# Side-chain replacements in a minibinder against NapD

The target was the chaperone NapD from Rhodocyclales.

Target sequence: MNTTASEAISISSLIVGAQPAKAAAVRASLGTLAGVEVHAVTEDGRMIVTVEAASDDATVQAFETIRRLPGVLSAAMVYHRYESDPDGEV

Starting binder sequence: MEESRLGSYYKRLIRILMKFSDSPDKFLEELEKLIDKLLKDYKKSEEELKVIRKIILYILRKAKKRPGKAYVILIAFIYFFFEDEERR

All structures and binding outcomes described here were computed, and none came from measurement.

## The binder helices facing the NapD strands

Trial 1 changed binder isoleucine 75 to leucine, and computed binding fell far below that of the starting design, which served as the reference. Ile75, in helix 4, had rested against target Tyr79. With leucine, no reliable complex was predicted. The two side chains are equal in size, so shape or branching probably mattered here.

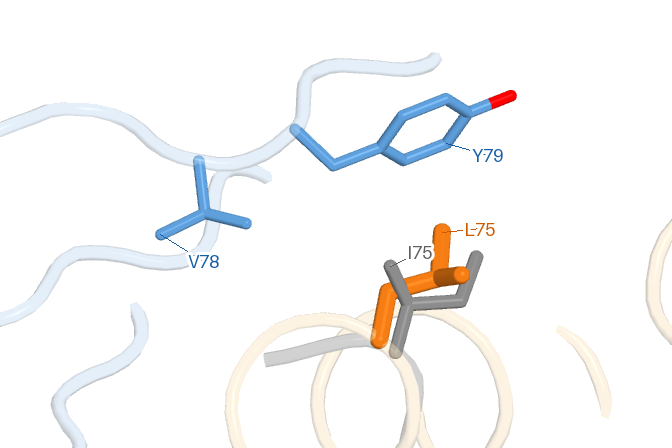
Isoleucine 75 (gray) to leucine (orange), with target Val78 and Tyr79 in blue. These views use one predicted model apiece and draw its polar contacts as dashes; a bond that most other predictions lack is treated as absent in the text.

Trial 2 combined lysine 69 to methionine with alanine 76 to phenylalanine, and the predicted effect was strongly negative. Lys69 had formed salt bridges with target Glu37 and Glu52, while Ala76 had only grazed target Ser13, Ile15, Ile48 and Val78. The variant could not be placed with confidence. Lost charge, added bulk or both could have been responsible.

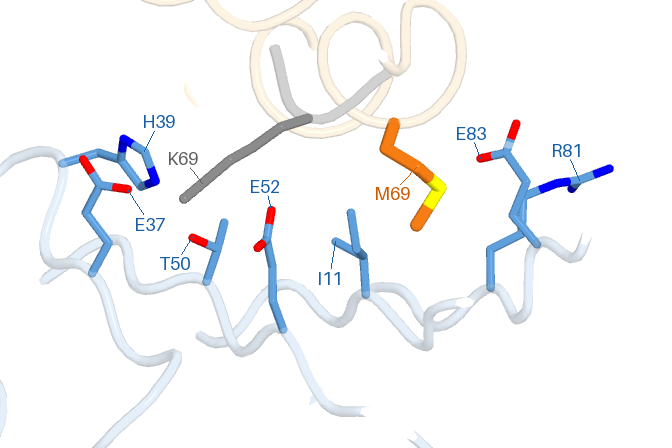
Lysine 69 to methionine, near target Ile11, Glu37 and Glu52.

In trial 3, alanine 76 to tyrosine and phenylalanine 77 to isoleucine were together predicted to be very damaging. Both original residues had lain at the edge of contact with target Ile48. A tyrosine ring may not have fitted where a methyl group had been, but no dependable binding mode emerged to confirm this.

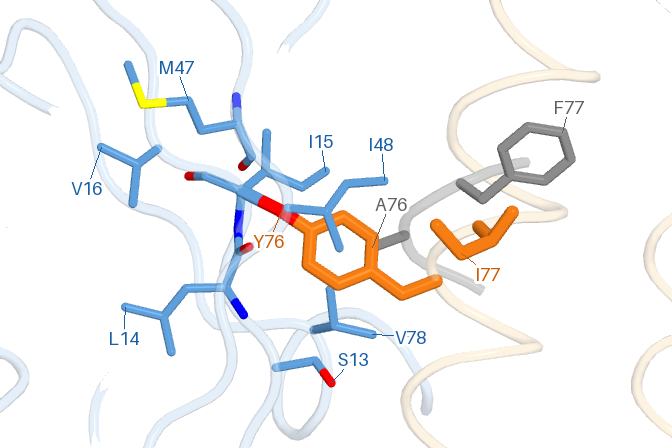
Alanine 76 to tyrosine and phenylalanine 77 to isoleucine, near target Ser13, Ile15, Ile48 and Val78.

Trial 4, valine 72 to histidine with binder tyrosine 79 to phenylalanine, was far inferior by the score. Val72 had nestled against target Ile11, Ser12, Ser13 and Tyr79, with a backbone hydrogen bond to Ser13. The binder's own Tyr79 had touched target Val78. The new complex was uncertain, possibly because the larger, more polar histidine did not suit so enclosed a site.

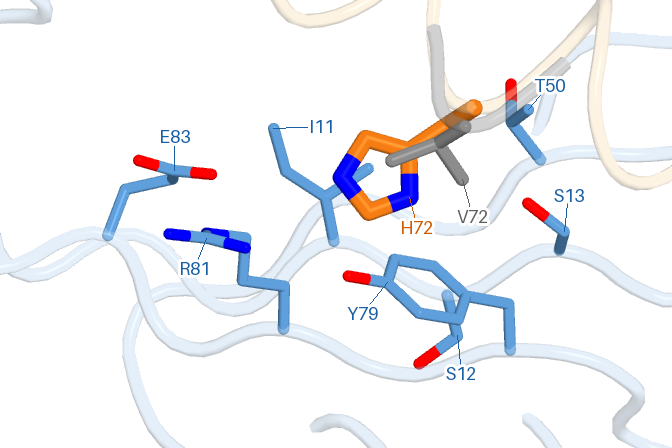
Valine 72 to histidine, among target Ile11, Ser12, Ser13 and Tyr79.

Trial 5 paired tyrosine 58 to arginine with alanine 76 to leucine, and computed binding went down sharply. Tyr58, in helix 3, had lain against target His39 and hydrogen-bonded to both His39 and Glu37. Arginine could in principle pair with that glutamate, but no convincing arrangement was found. The effects of losing the ring and enlarging position 76 could not be separated.

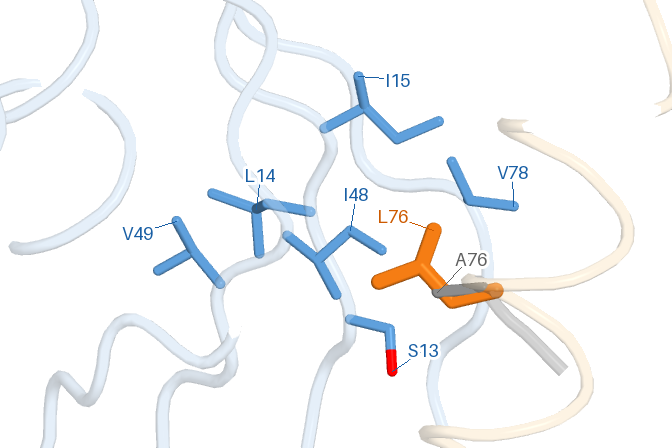
Alanine 76 to leucine, near target Ser13, Ile15, Ile48 and Val78.

## The acidic patch of NapD

Trial 6 made the single replacement lysine 69 to phenylalanine, with a large negative predicted effect. The binder no longer had a well-defined position on the target. An uncharged ring cannot reproduce the salt bridges from Lys69 to target Glu37 and Glu52, which suggested that these charge pairs helped anchor helix 4.

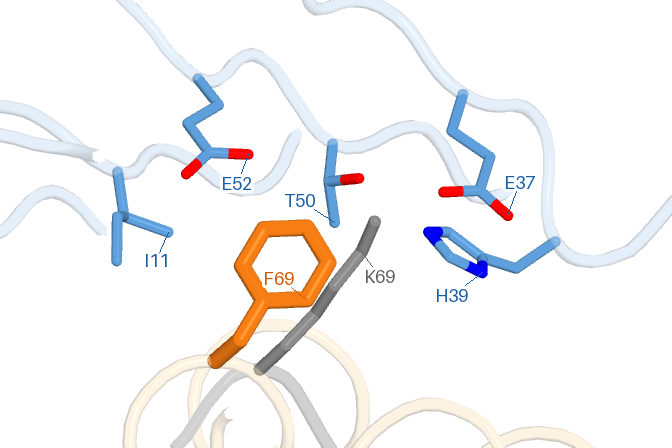
Lysine 69 to phenylalanine, beside target Ile11, Glu37, His39 and Glu52.

In trial 7, isoleucine 55 to phenylalanine and arginine 66 to lysine gave a design that scored far below the reference. Ile55 had touched target Ala40, and Arg66, in the loop before helix 4, had bridged target Glu52 and Glu83. The predicted complex was too uncertain to interpret. Lysine kept the charge but may have lacked arginine's reach, or the ring at position 55 may have been too bulky.

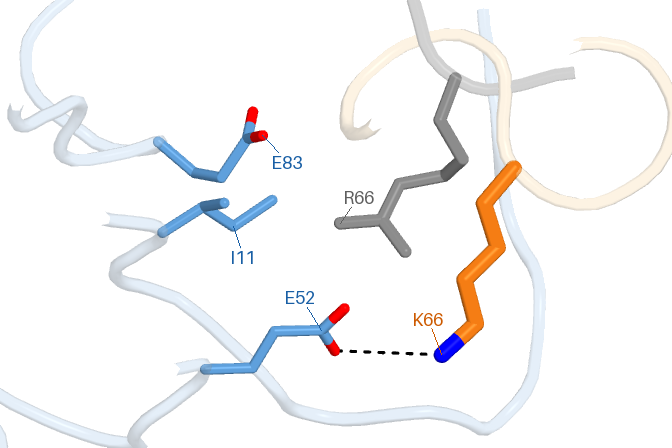
Arginine 66 to lysine, with target Ile11, Glu52 and Glu83.

## The rim of the interface and the binder loops

Trial 8 introduced aspartate 22 to lysine and tyrosine 71 to isoleucine. Computed binding went up, and this design became the reference. Loop position 22 had no persistent target contact in either form, and Ile71 gave up the contact that Tyr71 had made with target Tyr79. Elsewhere, binder Lys62 gained packing against target His39, and binder Arg66 against target Pro86. The benefit may therefore have been indirect, and could not be assigned to either replacement.

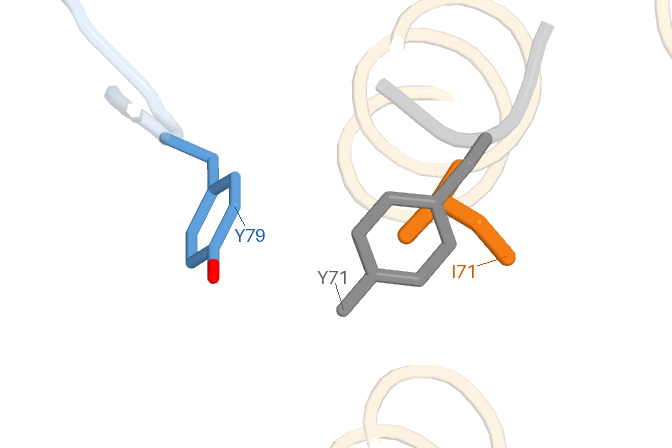
Tyrosine 71 to isoleucine, beside target Tyr79.

Trial 9, serine 21 to glutamate with phenylalanine 80 to leucine, was predicted to be advantageous, and both replacements were carried forward. Neither residue at loop position 21 engaged the target consistently in this comparison. Phe80 had covered target Ile15, Thr42 and Arg46, whereas Leu80 met Ile15, Arg46 and Ile48, and binder Phe77 lost its contact with Ile48. Leucine may have fitted this largely nonpolar surface better, although its contribution was not isolated.

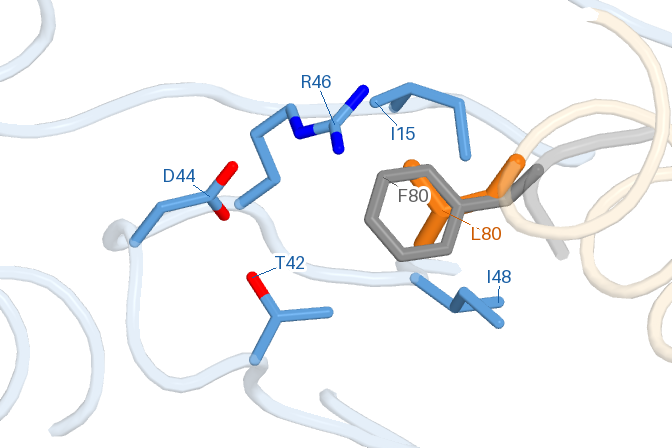
Phenylalanine 80 to leucine, near target Ile15, Thr42, Arg46 and Ile48.

Trial 10 changed methionine 1 to serine. The result was superior by the score and became the new reference. The binder's first residue made no lasting contact with NapD before or after, so the contacts did not explain the gain.

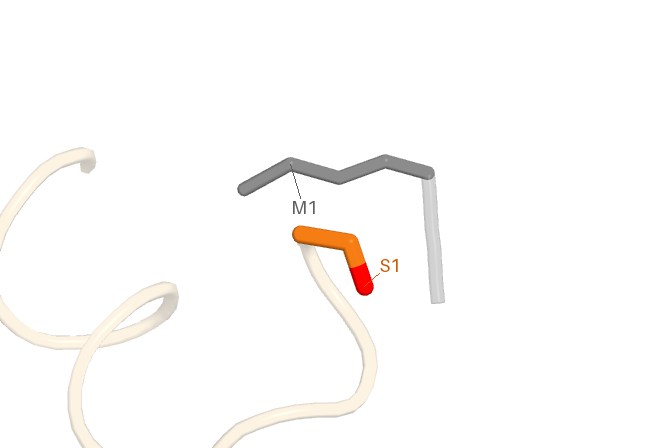
Methionine 1 to serine, with the old binder laid onto the new pose and no target residue close enough to draw.

## The central strands and their flanking charges

Trial 11 combined glutamate 47 to proline with isoleucine 73 to valine, and computed binding dropped steeply. Ile73 had reached target His39 and Thr50, but the shorter valine reached only His39. Binder Ile55 also lost target Ala40, and a new salt bridge from binder Asp84 to target Arg46 did not compensate. Position 47 made no regular target contact, although proline, which lacks a backbone amide hydrogen, could have disturbed helix 3.

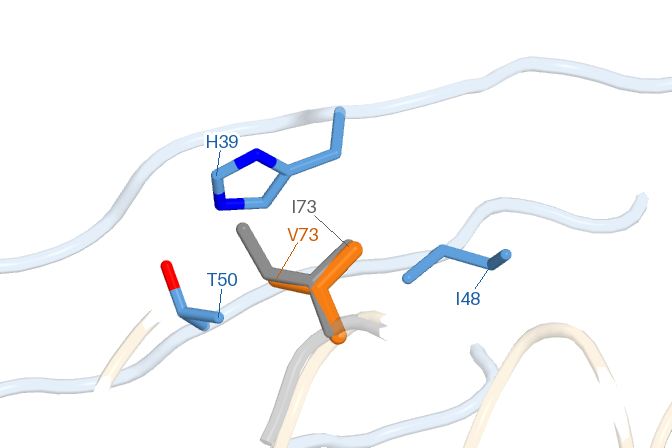
Isoleucine 73 to valine, with target His39, Ile48 and Thr50.

In trial 12, lysine 69 to methionine and alanine 76 to valine had a strongly negative predicted effect. Met69 lay against target Ile11, Thr50 and Glu52, but the salt bridges to Glu37 and Glu52 and a backbone hydrogen bond to Glu83 were gone. Val76 added target Ser13, Ile15 and Ile48 to alanine's contact with Val78, while binder Val72 lost target Ser12. Extra nonpolar contact apparently could not substitute for the charge pairs.

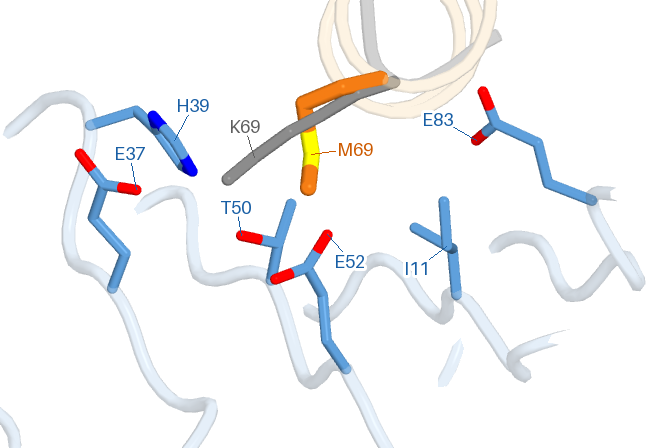
Lysine 69 to methionine, among target Ile11, Glu37, Thr50, Glu52 and Glu83.

Trial 13, arginine 15 to glutamate with valine 72 to alanine, was predicted to be tolerated, scoring about level with the reference, which was retained. Binder position 15, in helix 1, had no stable target contact either way. Ala72 kept target Ile11 and Tyr79 and the backbone hydrogen bond to Ser13, but lost packing with Ser12, Ser13 and Arg81. Binder Ala76 shifted from target Val78 to Ile48. The full bulk of valine thus seemed dispensable while the backbone bond persisted.

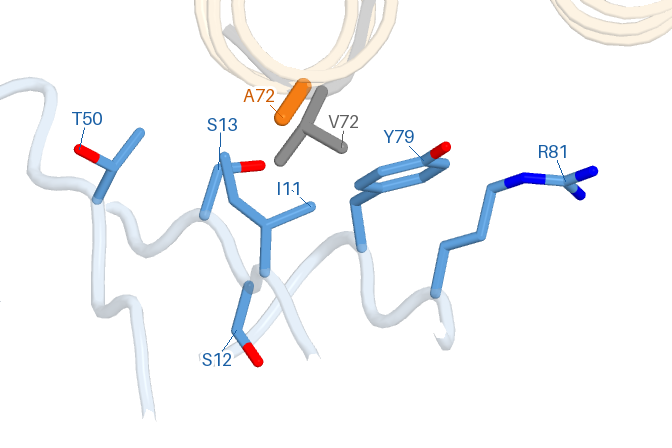
Valine 72 to alanine, near target Ile11, Ser12, Ser13, Tyr79 and Arg81.

Trial 14 changed tyrosine 58 to leucine and arginine 66 to tyrosine, and was far inferior by the score. Neither new side chain held on to the target. The hydrogen bond and packing between Tyr58 and target His39 disappeared, as did the salt bridges from Arg66 to target Glu52 and Glu83. Leucine has no hydroxyl and tyrosine no positive charge, so either loss could have contributed.

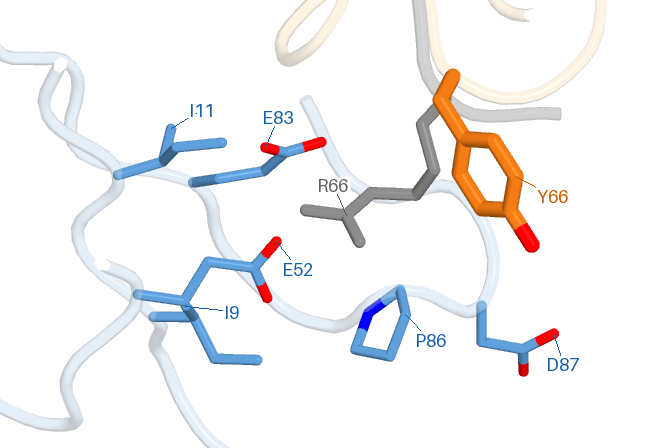
Arginine 66 to tyrosine, near target Glu52, Glu83 and Pro86.

With lysine 69 to phenylalanine and leucine 80 to isoleucine in trial 15, computed binding went down by a wide margin. Phe69 contacted target Ile11, His39, Thr50 and Glu52 but made none of lysine's polar bonds. Ile80 kept target Ile15, Arg46 and Ile48 but missed Thr42, which Leu80 reached in the reference, and binder Ala76 lost target Val78. Given trial 6, the missing lysine was the likelier main cause.

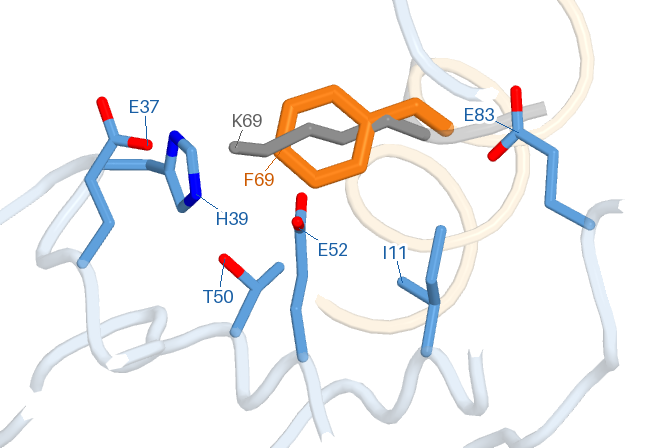
Lysine 69 to phenylalanine, among target Ile11, Glu37, His39, Thr50 and Glu52.

Trial 16 joined tyrosine 58 to lysine with alanine 76 to leucine, a pair predicted to be severely damaging. Lys58 did not maintain tyrosine's hold on target His39. Leu76 reached target Ser13 and Ile48 as well as Val78, but binder Val72 lost target Ser12 and Arg81, and binder Tyr79 lost target Val78. The larger side chain may have wedged its helix 4 neighbours away from the strands.

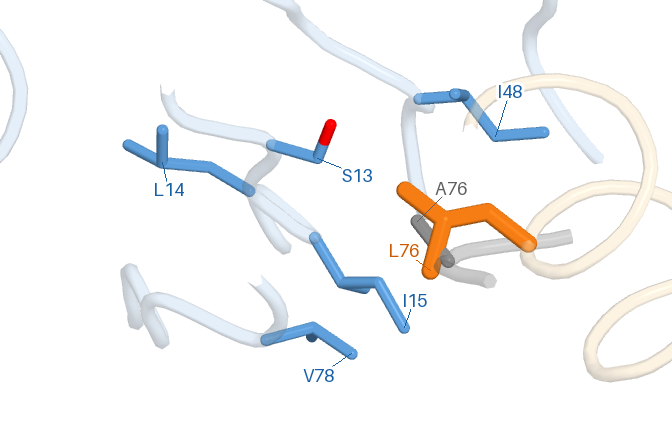
Alanine 76 to leucine, with target Ser13, Ile15, Ile48 and Val78.

In trial 17, arginine 66 to leucine and phenylalanine 77 to glycine lowered computed binding greatly, and no trustworthy complex was obtained. Leucine could not replace the salt bridges to target Glu52 and Glu83. Phe77 had only brushed target Ile48, but glycine favors helices poorly and may have loosened the binder's own fold.

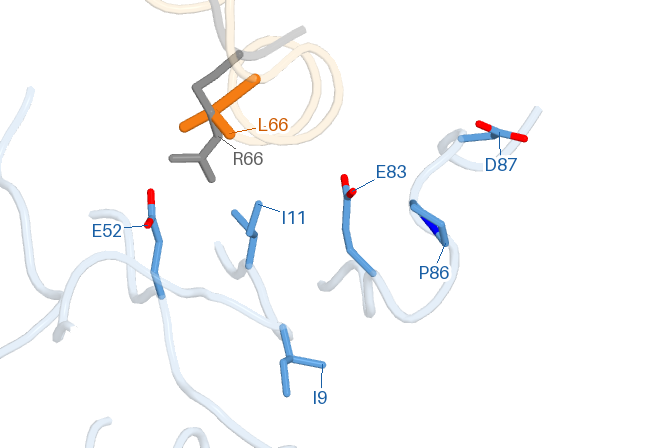
Arginine 66 to leucine, near target Ile11, Glu52 and Glu83.

## The interface as a whole

The best design was that of trial 10, which was far superior to the start by the score and had a confidently predicted interface. It carried methionine 1 to serine, serine 21 to glutamate, aspartate 22 to lysine, tyrosine 71 to isoleucine and phenylalanine 80 to leucine.

Final binder sequence: SEESRLGSYYKRLIRILMKFEKSPDKFLEELEKLIDKLLKDYKKSEEELKVIRKIILYILRKAKKRPGKAIVILIAFIYLFFEDEERR

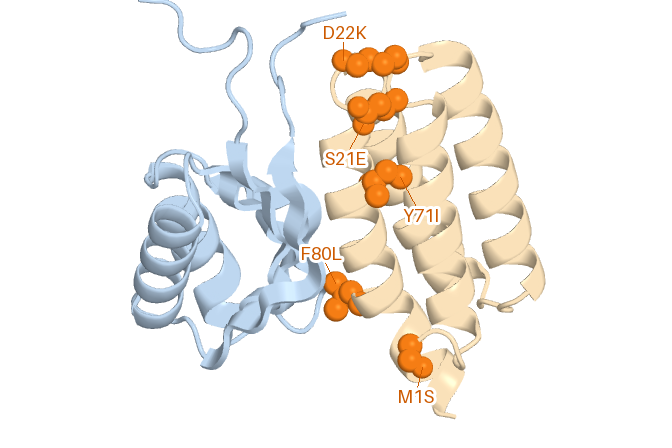
The final complex, with NapD in pale blue, the binder in pale orange and side chains that differ from the start as orange spheres.

In this model, binder Glu21 formed a salt bridge with target Arg81 that had not been evident in trial 9. Binder Ile14 and Leu17, in helix 1, rested against target Tyr79 and Arg81, respectively.

Overall, the predictions favored positive charge opposite the acidic patch of NapD, with Lys69 facing target Glu37 and Glu52, and Arg66 facing Glu52 and Glu83. They also favored keeping Tyr58, whose ring and hydroxyl suited target His39. Along helix 4, they favored closely fitting nonpolar side chains: valine or alanine at position 72 with its backbone bond to target Ser13, Ile73 against target His39 and Thr50, Ile75 against target Tyr79, a small Ala76 over target Val78, and Leu80 on the surface around target Ile15 and Ile48.

The clearest things to avoid, each tested alone, were phenylalanine in place of Lys69 and leucine in place of Ile75. Every design that enlarged Ala76 or replaced Tyr58 or Arg66 also had much lower computed binding, although each carried a second replacement. The predictions favored preserving the charge pairs and the close fit of helix 4 over adding hydrophobic bulk at the centre of the interface.